# Refining a minibinder against an Opitutae monooxygenase

The target was an antibiotic biosynthesis monooxygenase from Opitutae. Its binding site spanned a helical surface, a loop and a neighboring strand.

Target sequence: MSHIVILEGSVPTDKLEACVELFAKNRLADTKTYDGCQSCLGAVNKSESVITLWTQWESAEHFDRYMEWRTERGDFAEVLSYFIGEPRITRSKLFFS

Starting minibinder, 63 residues: PSEEEKMKEEIERLVVKAALIALRQGNYSMTFKILLFGEQIGKFDLEDMKSFLEKLIEEMENQ

A model of the two together, with the target as the first chain:
């Protein structure tokens, strides 16, 4: 059953463009090709300075393996450092598409 | 490698180890905090950072 993971956070206005570029060119490029990733979308709300990532995975286990791989690479902290406070992460089962 | 470089490498290893423990426990908030703590290399005393991580790992492994 497909598994949806959404990450959302606020970014300082003066860092928003750099953050979007980092996601698009590096982190999401890797994510969308990782085993079990079925969809990888990044969206920005410029007026609110918010970034939302929408990812879809073949299973919860595929996402768990991806997160371990991302954590072991040591390249997730830079992304996290852009957010004001802690970004919100949610995990859901896909029930309609 | 210098003594400072060895300490930084050990801190980086401890950050990953601690973050993986929190991640496997399903604790994303702690995972993110540990990863962000690791970005403070150069801003805090290296021995303090190492000791903090070692204590945190011990506490998480004893849960």
């Amino acid at each position: 059953m497909s598994h949806i993971v959404i990450l959302e956070g606020s970014v300082p206005t003066d860092k928003l463009e750099a953050c979007v570029e980092l996601f698009a060119k590096n982190r999401l490029a890797d994510t969308k090709t990782y085993d079990g990733c079925q969809s990888c979308l990044g969206a920005v709300n410029k007026s609110e300075s918010v970034i939302t990532l929408w990812t879809q995975w073949e299973s919860a286990e595929h996402f768990d393996r991806y997160m371990e791989w991302r954590t072991e690479r040591g390249d997730f902290a830079e992304v996290l450092s852009y957010f004001i406070g802690e970004p919100r992460i949610t995990r859901s089962k896909l029930f309609f598409s | 490698p210098s003594e400072e470089e060895k300490m930084k490498e050990e801190i980086e290893r401890l950050v990953v180890k601690a973050a993986l423990i929190a991640l496997r426990q399903g604790n994303y908030s702690m995972t993110f905090k540990i990863l962000l703590f690791g970005e403070q290399i150069g801003k805090f005393d290296l021995e303090d950072m190492k000791s903090f991580l070692e204590k945190l790992i011990e506490e998480m492994e004893n849960q």

The binder's first helix lay against target M67, E68, T71 and E72. Its second helix covered the hydrophobic target residues F76, A77, L80, P87 and I89 and hydrogen-bonded to E86 and R91. Every structure and binding outcome described here was computed, not measured.

Each candidate was made from the best design so far, called the baseline, and compared with it.

## Y to W at position 28, L to R at position 36

Binder Y28 touched target I89 and hydrogen-bonded to R91, while binder L36 rested on target L80 and S81. For this pair of changes, the model expected binding to fall.

The tryptophan contacted target F63, M67 and I89, and the arginine hydrogen-bonded to the target backbone at L80, F83 and G85. Both gave up earlier contacts, so this candidate alone could not separate their effects.

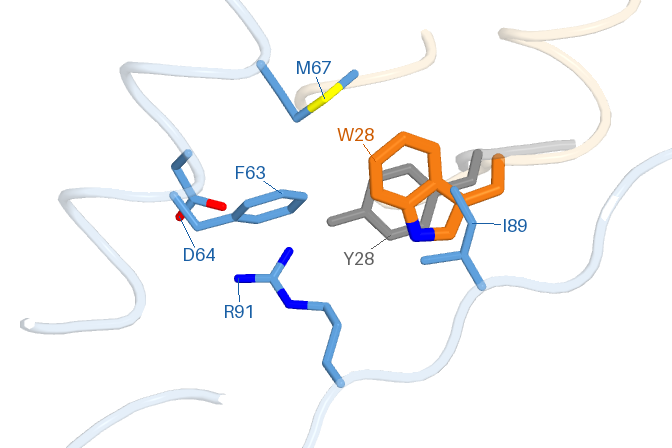
Y to W at position 28, with the old side chain gray, the new one orange, and target F63, M67, I89 and R91 blue. In every panel, a dashed line is a polar contact in that particular model; the text goes by what most predictions agree on, which may be fewer bonds.

## Y to W at position 28

The next candidate changed only the tyrosine beside target I89 and R91. The predicted binding verdict was neutral, and the baseline stayed.

The larger ring again reached target F63 and M67, which may have offset the lost hydrogen bond to R91 and the looser contact between binder R24 and target E68.

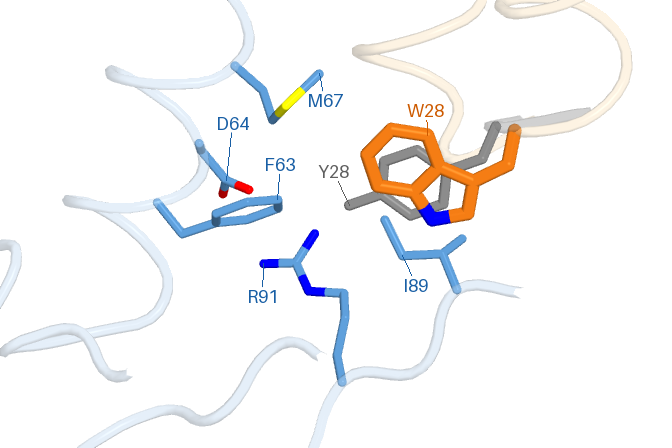
Y to W at position 28, near target F63, M67, I89 and R91.

## S to T at position 29, L to F at position 35

Binder S29 hydrogen-bonded to target E86, and binder L35 sat against target F76 and L80. Benchmarked against the baseline, this candidate ranked far lower for predicted binding.

It could not be placed reliably on the target. Added bulk may have crowded the interface at either position.

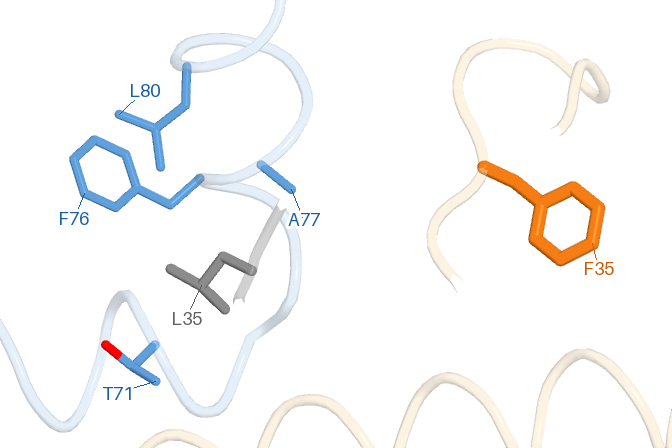
L to F at position 35, overlaid on the baseline pose beside target F76, A77 and L80.

## L to F at position 23

Binder L23, in the first helix, lay against target M67 and E68. With phenylalanine there, the candidate was expected to bind less tightly than the baseline.

The ring touched target F63, D64 and M67 but left E68, and binder L20, R24 and F32 also lost contacts. Accommodating it probably disturbed the wider fit.

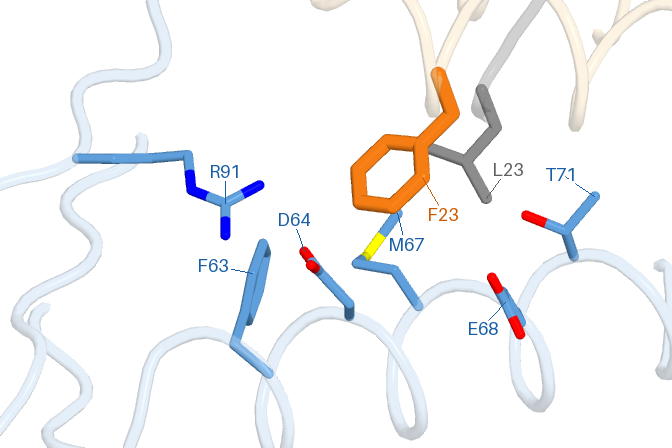
L to F at position 23, among target F63, D64, M67 and E68.

## L to R at position 36

Here only the second-helix leucine resting on target L80 and S81 was replaced. Binding was assessed as weaker than the baseline's in the prediction.

The arginine still touched target L80, hydrogen-bonded to the backbone of L80, F83 and G85, and formed a salt bridge with E86. Binder S29, however, lost its bond to that glutamate. Polar groups must shed water to pair up, and the new bonds may not have repaid that cost. This change likely explained the first candidate's decline too.

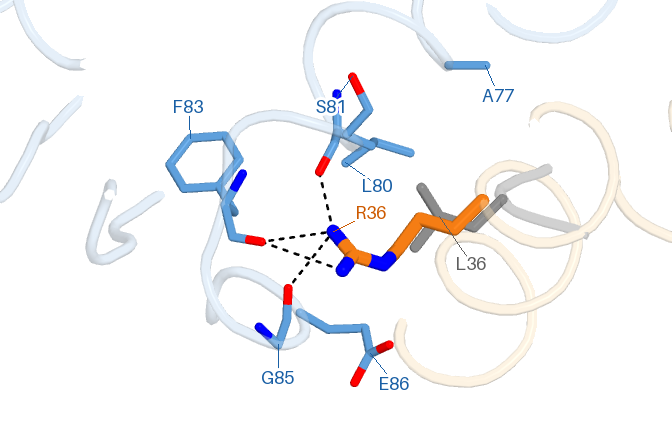
L to R at position 36, beside target L80, F83, G85 and E86.

## K to R at position 33, L to T at position 36

Binder K33 only grazed target E86, while binder L36 covered target L80 and S81. The model expected these changes to reduce binding.

The arginine remained peripheral, and the threonine kept target L80 but lost S81. Its shorter reach was a plausible cause, though neither change was tested alone.

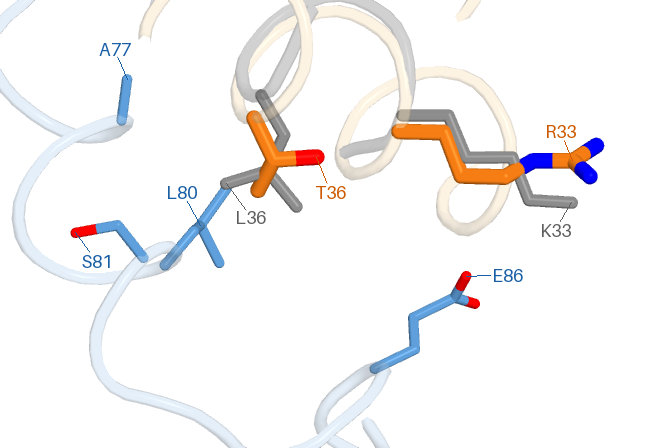
K to R at position 33 and L to T at position 36, near target L80, S81 and E86.

## L to E at position 23

This change put a charge where leucine had met target M67 and E68. The computed verdict on binding was strongly unfavorable.

No dependable binding arrangement emerged. Glutamate probably suited neither the target's nonpolar M67 nor its like-charged D64 and E68.

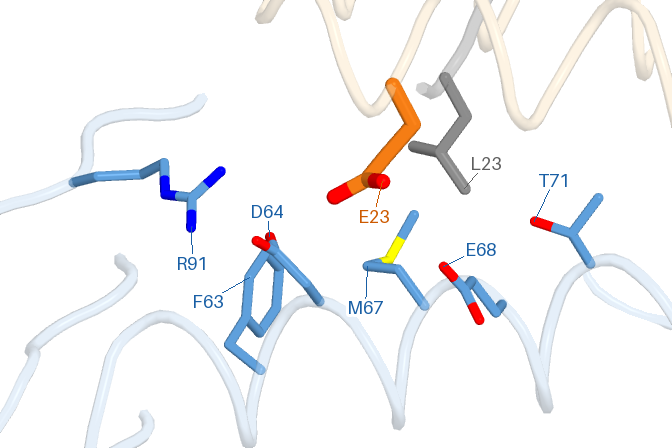
L to E at position 23, near target D64, M67 and E68.

## A to H at position 19

Binder A19, in the first helix, just brushed target T71. Against the baseline, the histidine candidate ranked far lower for predicted binding.

Its position on the target was uncertain. Alanine may have occupied a gap too narrow for a ring, since light contact need not mean spare room.

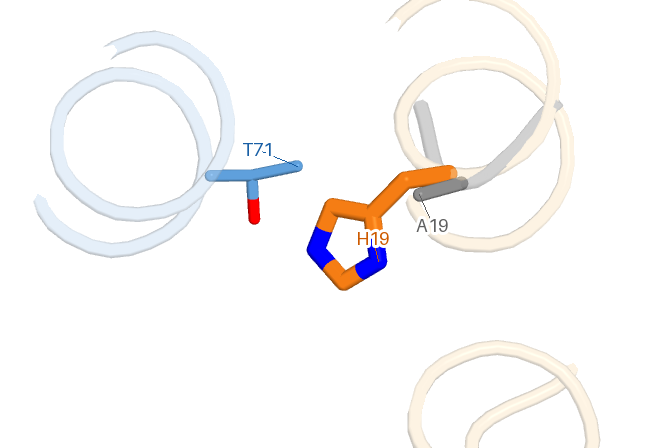
A to H at position 19, overlaid on the baseline pose beside target T71.

## E to L at position 39

Binder E39, in the second helix, leaned on target A77. The leucine candidate was predicted to bind more tightly, and it became the baseline.

Leucine touched the same alanine, so the contacts alone did not explain the gain. A nonpolar side chain plausibly matched that methyl group better and removed repulsion from target E78.

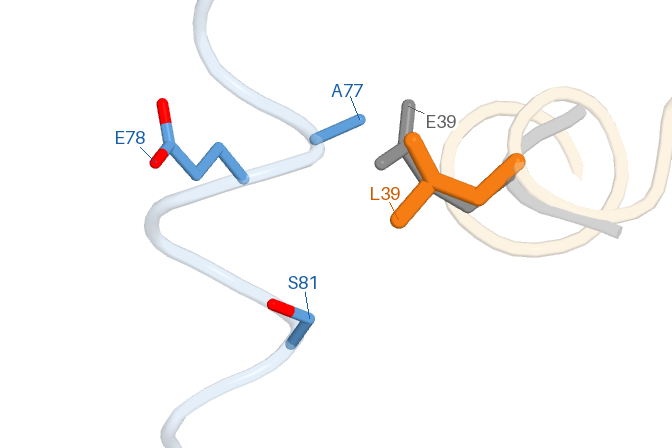
E to L at position 39, beside target A77, E78 and S81.

## L to F at position 23, L to R at position 36

Binder L23 contacted target M67 and E68, and binder L36 contacted target L80 and S81. With both replaced, modelled binding was far weaker than that of the new baseline.

As before, the ring shifted toward target F63 and D64, and the arginine paired with target E86 while binder S29 lost its bond. The separate penalties appeared to accumulate.

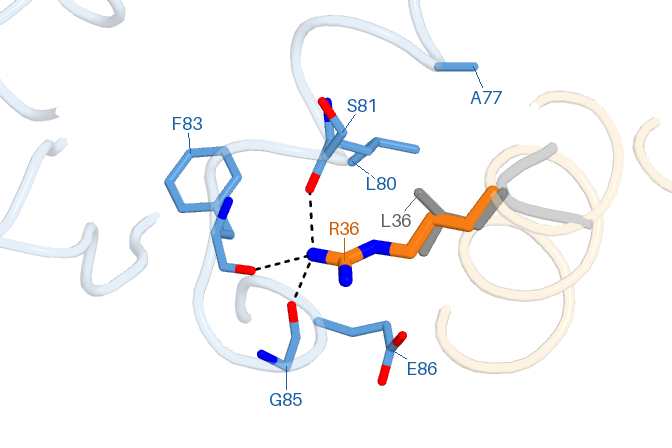
L to R at position 36, near target L80, F83, G85 and E86.

## Y to D at position 28, L to W at position 35

In this baseline, binder Y28 met target F63, I89 and R91, and binder L35 met target F76, A77 and L80. The model expected binding to fall sharply.

It found no convincing placement. Aspartate removed an aromatic surface and tryptophan may have overfilled the leucine's space, so either could have been responsible.

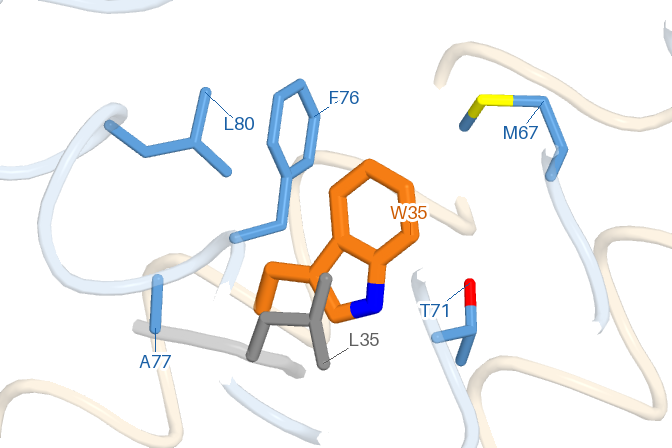
L to W at position 35, among target F76, A77 and L80.

## L to Q at position 20, F to V at position 32

Binder L20 touched target E68 and T71, while binder F32 spread across target F76, L80, E86, P87 and I89. For these changes, the predicted binding verdict was heavily unfavorable.

The complex could not be modelled with confidence. Both helices lost hydrophobic surface, which probably loosened the interface.

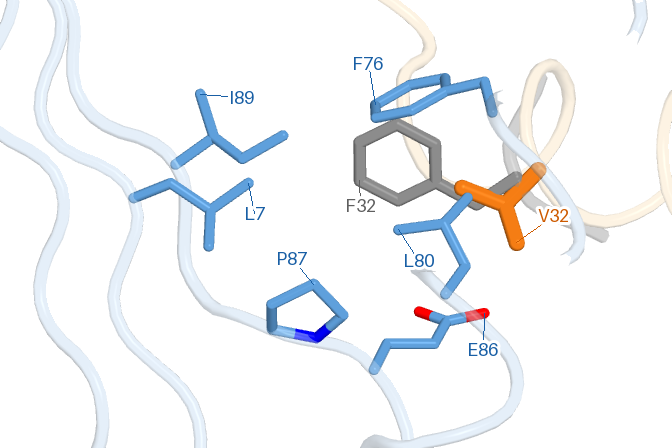
F to V at position 32, near target F76, L80, P87 and I89.

## S to L at position 29, L to F at position 35

The serine hydrogen-bonded to target E86, and the leucine nestled against target F76, A77 and L80. Compared with the baseline, this candidate ranked far lower for computed binding.

Its placement was unreliable. Every candidate with an aromatic residue at position 35 had fared similarly, suggesting crowding, although each carried another change. Here, leucine at position 29 also lacked serine's hydroxyl.

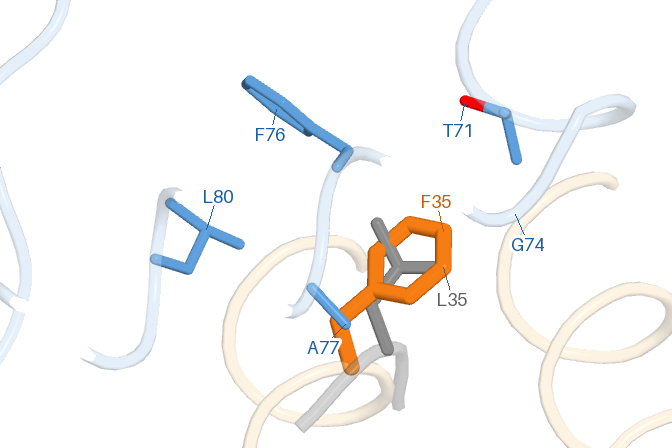
L to F at position 35, beside target F76, A77 and L80.

## M to L at position 7, T to Y at position 31

Neither binder M7, in the first helix, nor T31, in the second, touched the target consistently. This candidate was expected to bind more tightly than the baseline, and both changes were carried forward.

Binder L7 still made no lasting contact. The tyrosine reached target M67, T71 and F76 and hydrogen-bonded to T71, while binder F32 let go of target F76. The new ring may have filled unused space, but its contribution was never isolated.

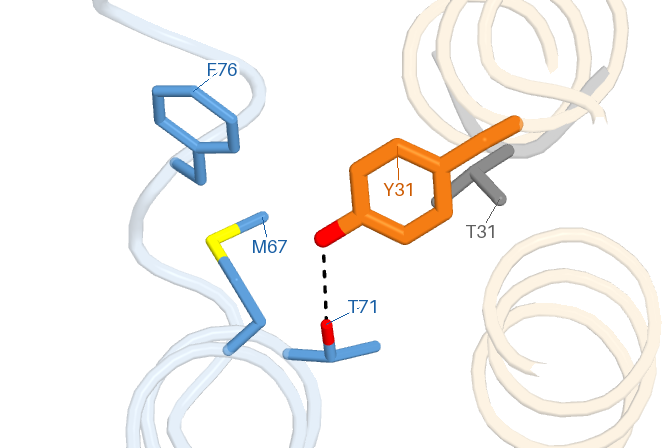
T to Y at position 31, among target M67, T71 and F76.

## L to V at position 23

This change shortened the side chain lying on target M67 and E68. Its predicted binding was much weaker than the baseline's.

Valine kept both neighbors, but the hydrogen bonds from binder Y28 and S29 to target R91 and E86 disappeared, and Y28 turned to target F63 and D64. Valine branches close to the backbone and suits helices less well, so it may have shifted how the binder sat.

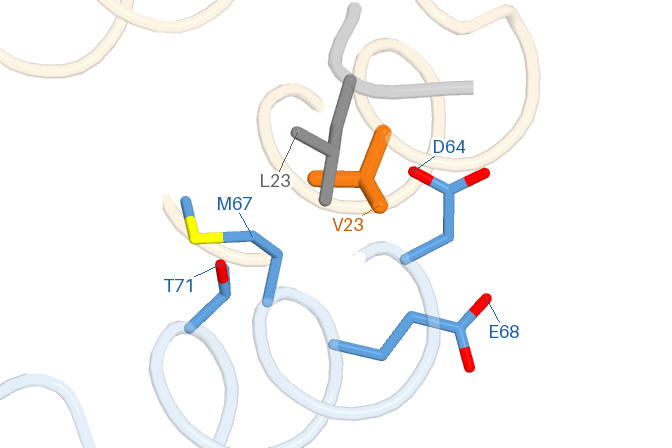
L to V at position 23, near target D64, M67 and E68.

## Y to W at position 31, L to K at position 36

Binder Y31 lay against target M67, T71 and F76, and binder L36 against target L80 and S81. The model expected binding to drop.

Tryptophan kept a hydrogen bond to target T71 and reached L80, but lysine made no stable contact, and binder L35 lost target F76 and L80. Crowding by the ring, loss of the leucine, or both could have been the cause.

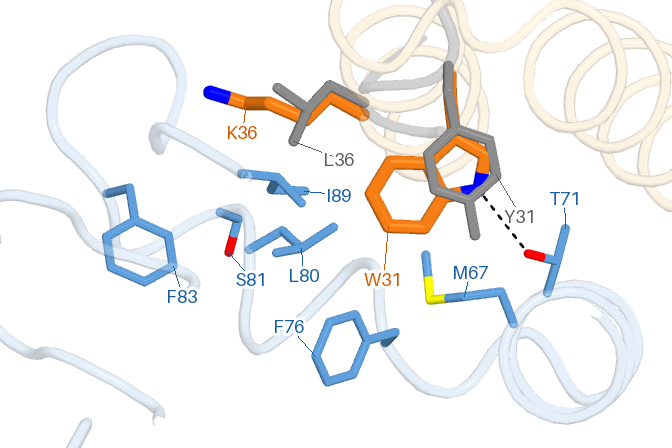
Y to W at position 31 and L to K at position 36, near target M67, T71, F76 and L80.

## L to A at position 23, Y to F at position 31

Binder L23 touched target M67 and E68, and binder Y31 hydrogen-bonded to target T71. The computed binding verdict was strongly unfavorable, leaving the baseline in place.

Alanine no longer engaged the target, and phenylalanine kept the ring contacts without the hydrogen bond. Both losses may have mattered.

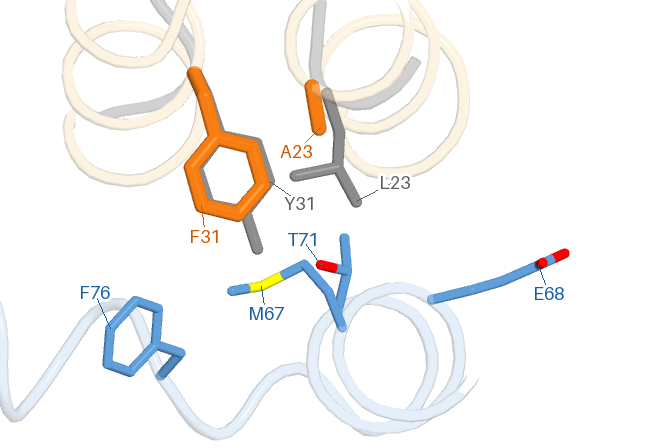
L to A at position 23 and Y to F at position 31, near target M67, E68, T71 and F76.

## The final design

The best design combined M to L at position 7, T to Y at position 31 and E to L at position 39. Its predicted binding ranked far above that of the starting design, and its interface was modelled with confidence.

Final sequence: PSEEEKLKEEIERLVVKAALIALRQGNYSMYFKILLFGLQIGKFDLEDMKSFLEKLIEEMENQ

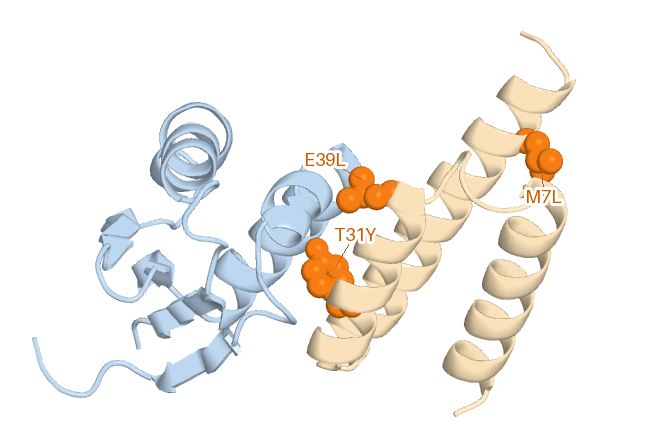
The final complex, with the target pale blue, the binder pale orange and the changed side chains as orange spheres.

## What this target wants from a binder

On the binder's first helix, the predictions favored leucine at position 23, against target M67 and E68, over larger, smaller or charged residues. They also preferred alanine to histidine at position 19. Binder V16, L20 and R24 completed this face, with R24 forming a salt bridge to target E68.

On the second helix, they favored a hydrophobic surface of F32, L35, L36 and L39 over target F76, A77, L80 and P87, along with a tyrosine at position 31 that bonded to target T71. Position 28 accepted either tyrosine or tryptophan, and binder S29 and K33 supplied polar partners for target E86.

The predictions argued against charge at positions 23 and 36 and against glutamate at 39. On the less direct evidence of paired changes, they also disfavored aromatic bulk at 35 and loss of hydrophobic surface at 20 and 32. Overall, they favored well-fitted nonpolar contact over extra polar bonds gained at its expense.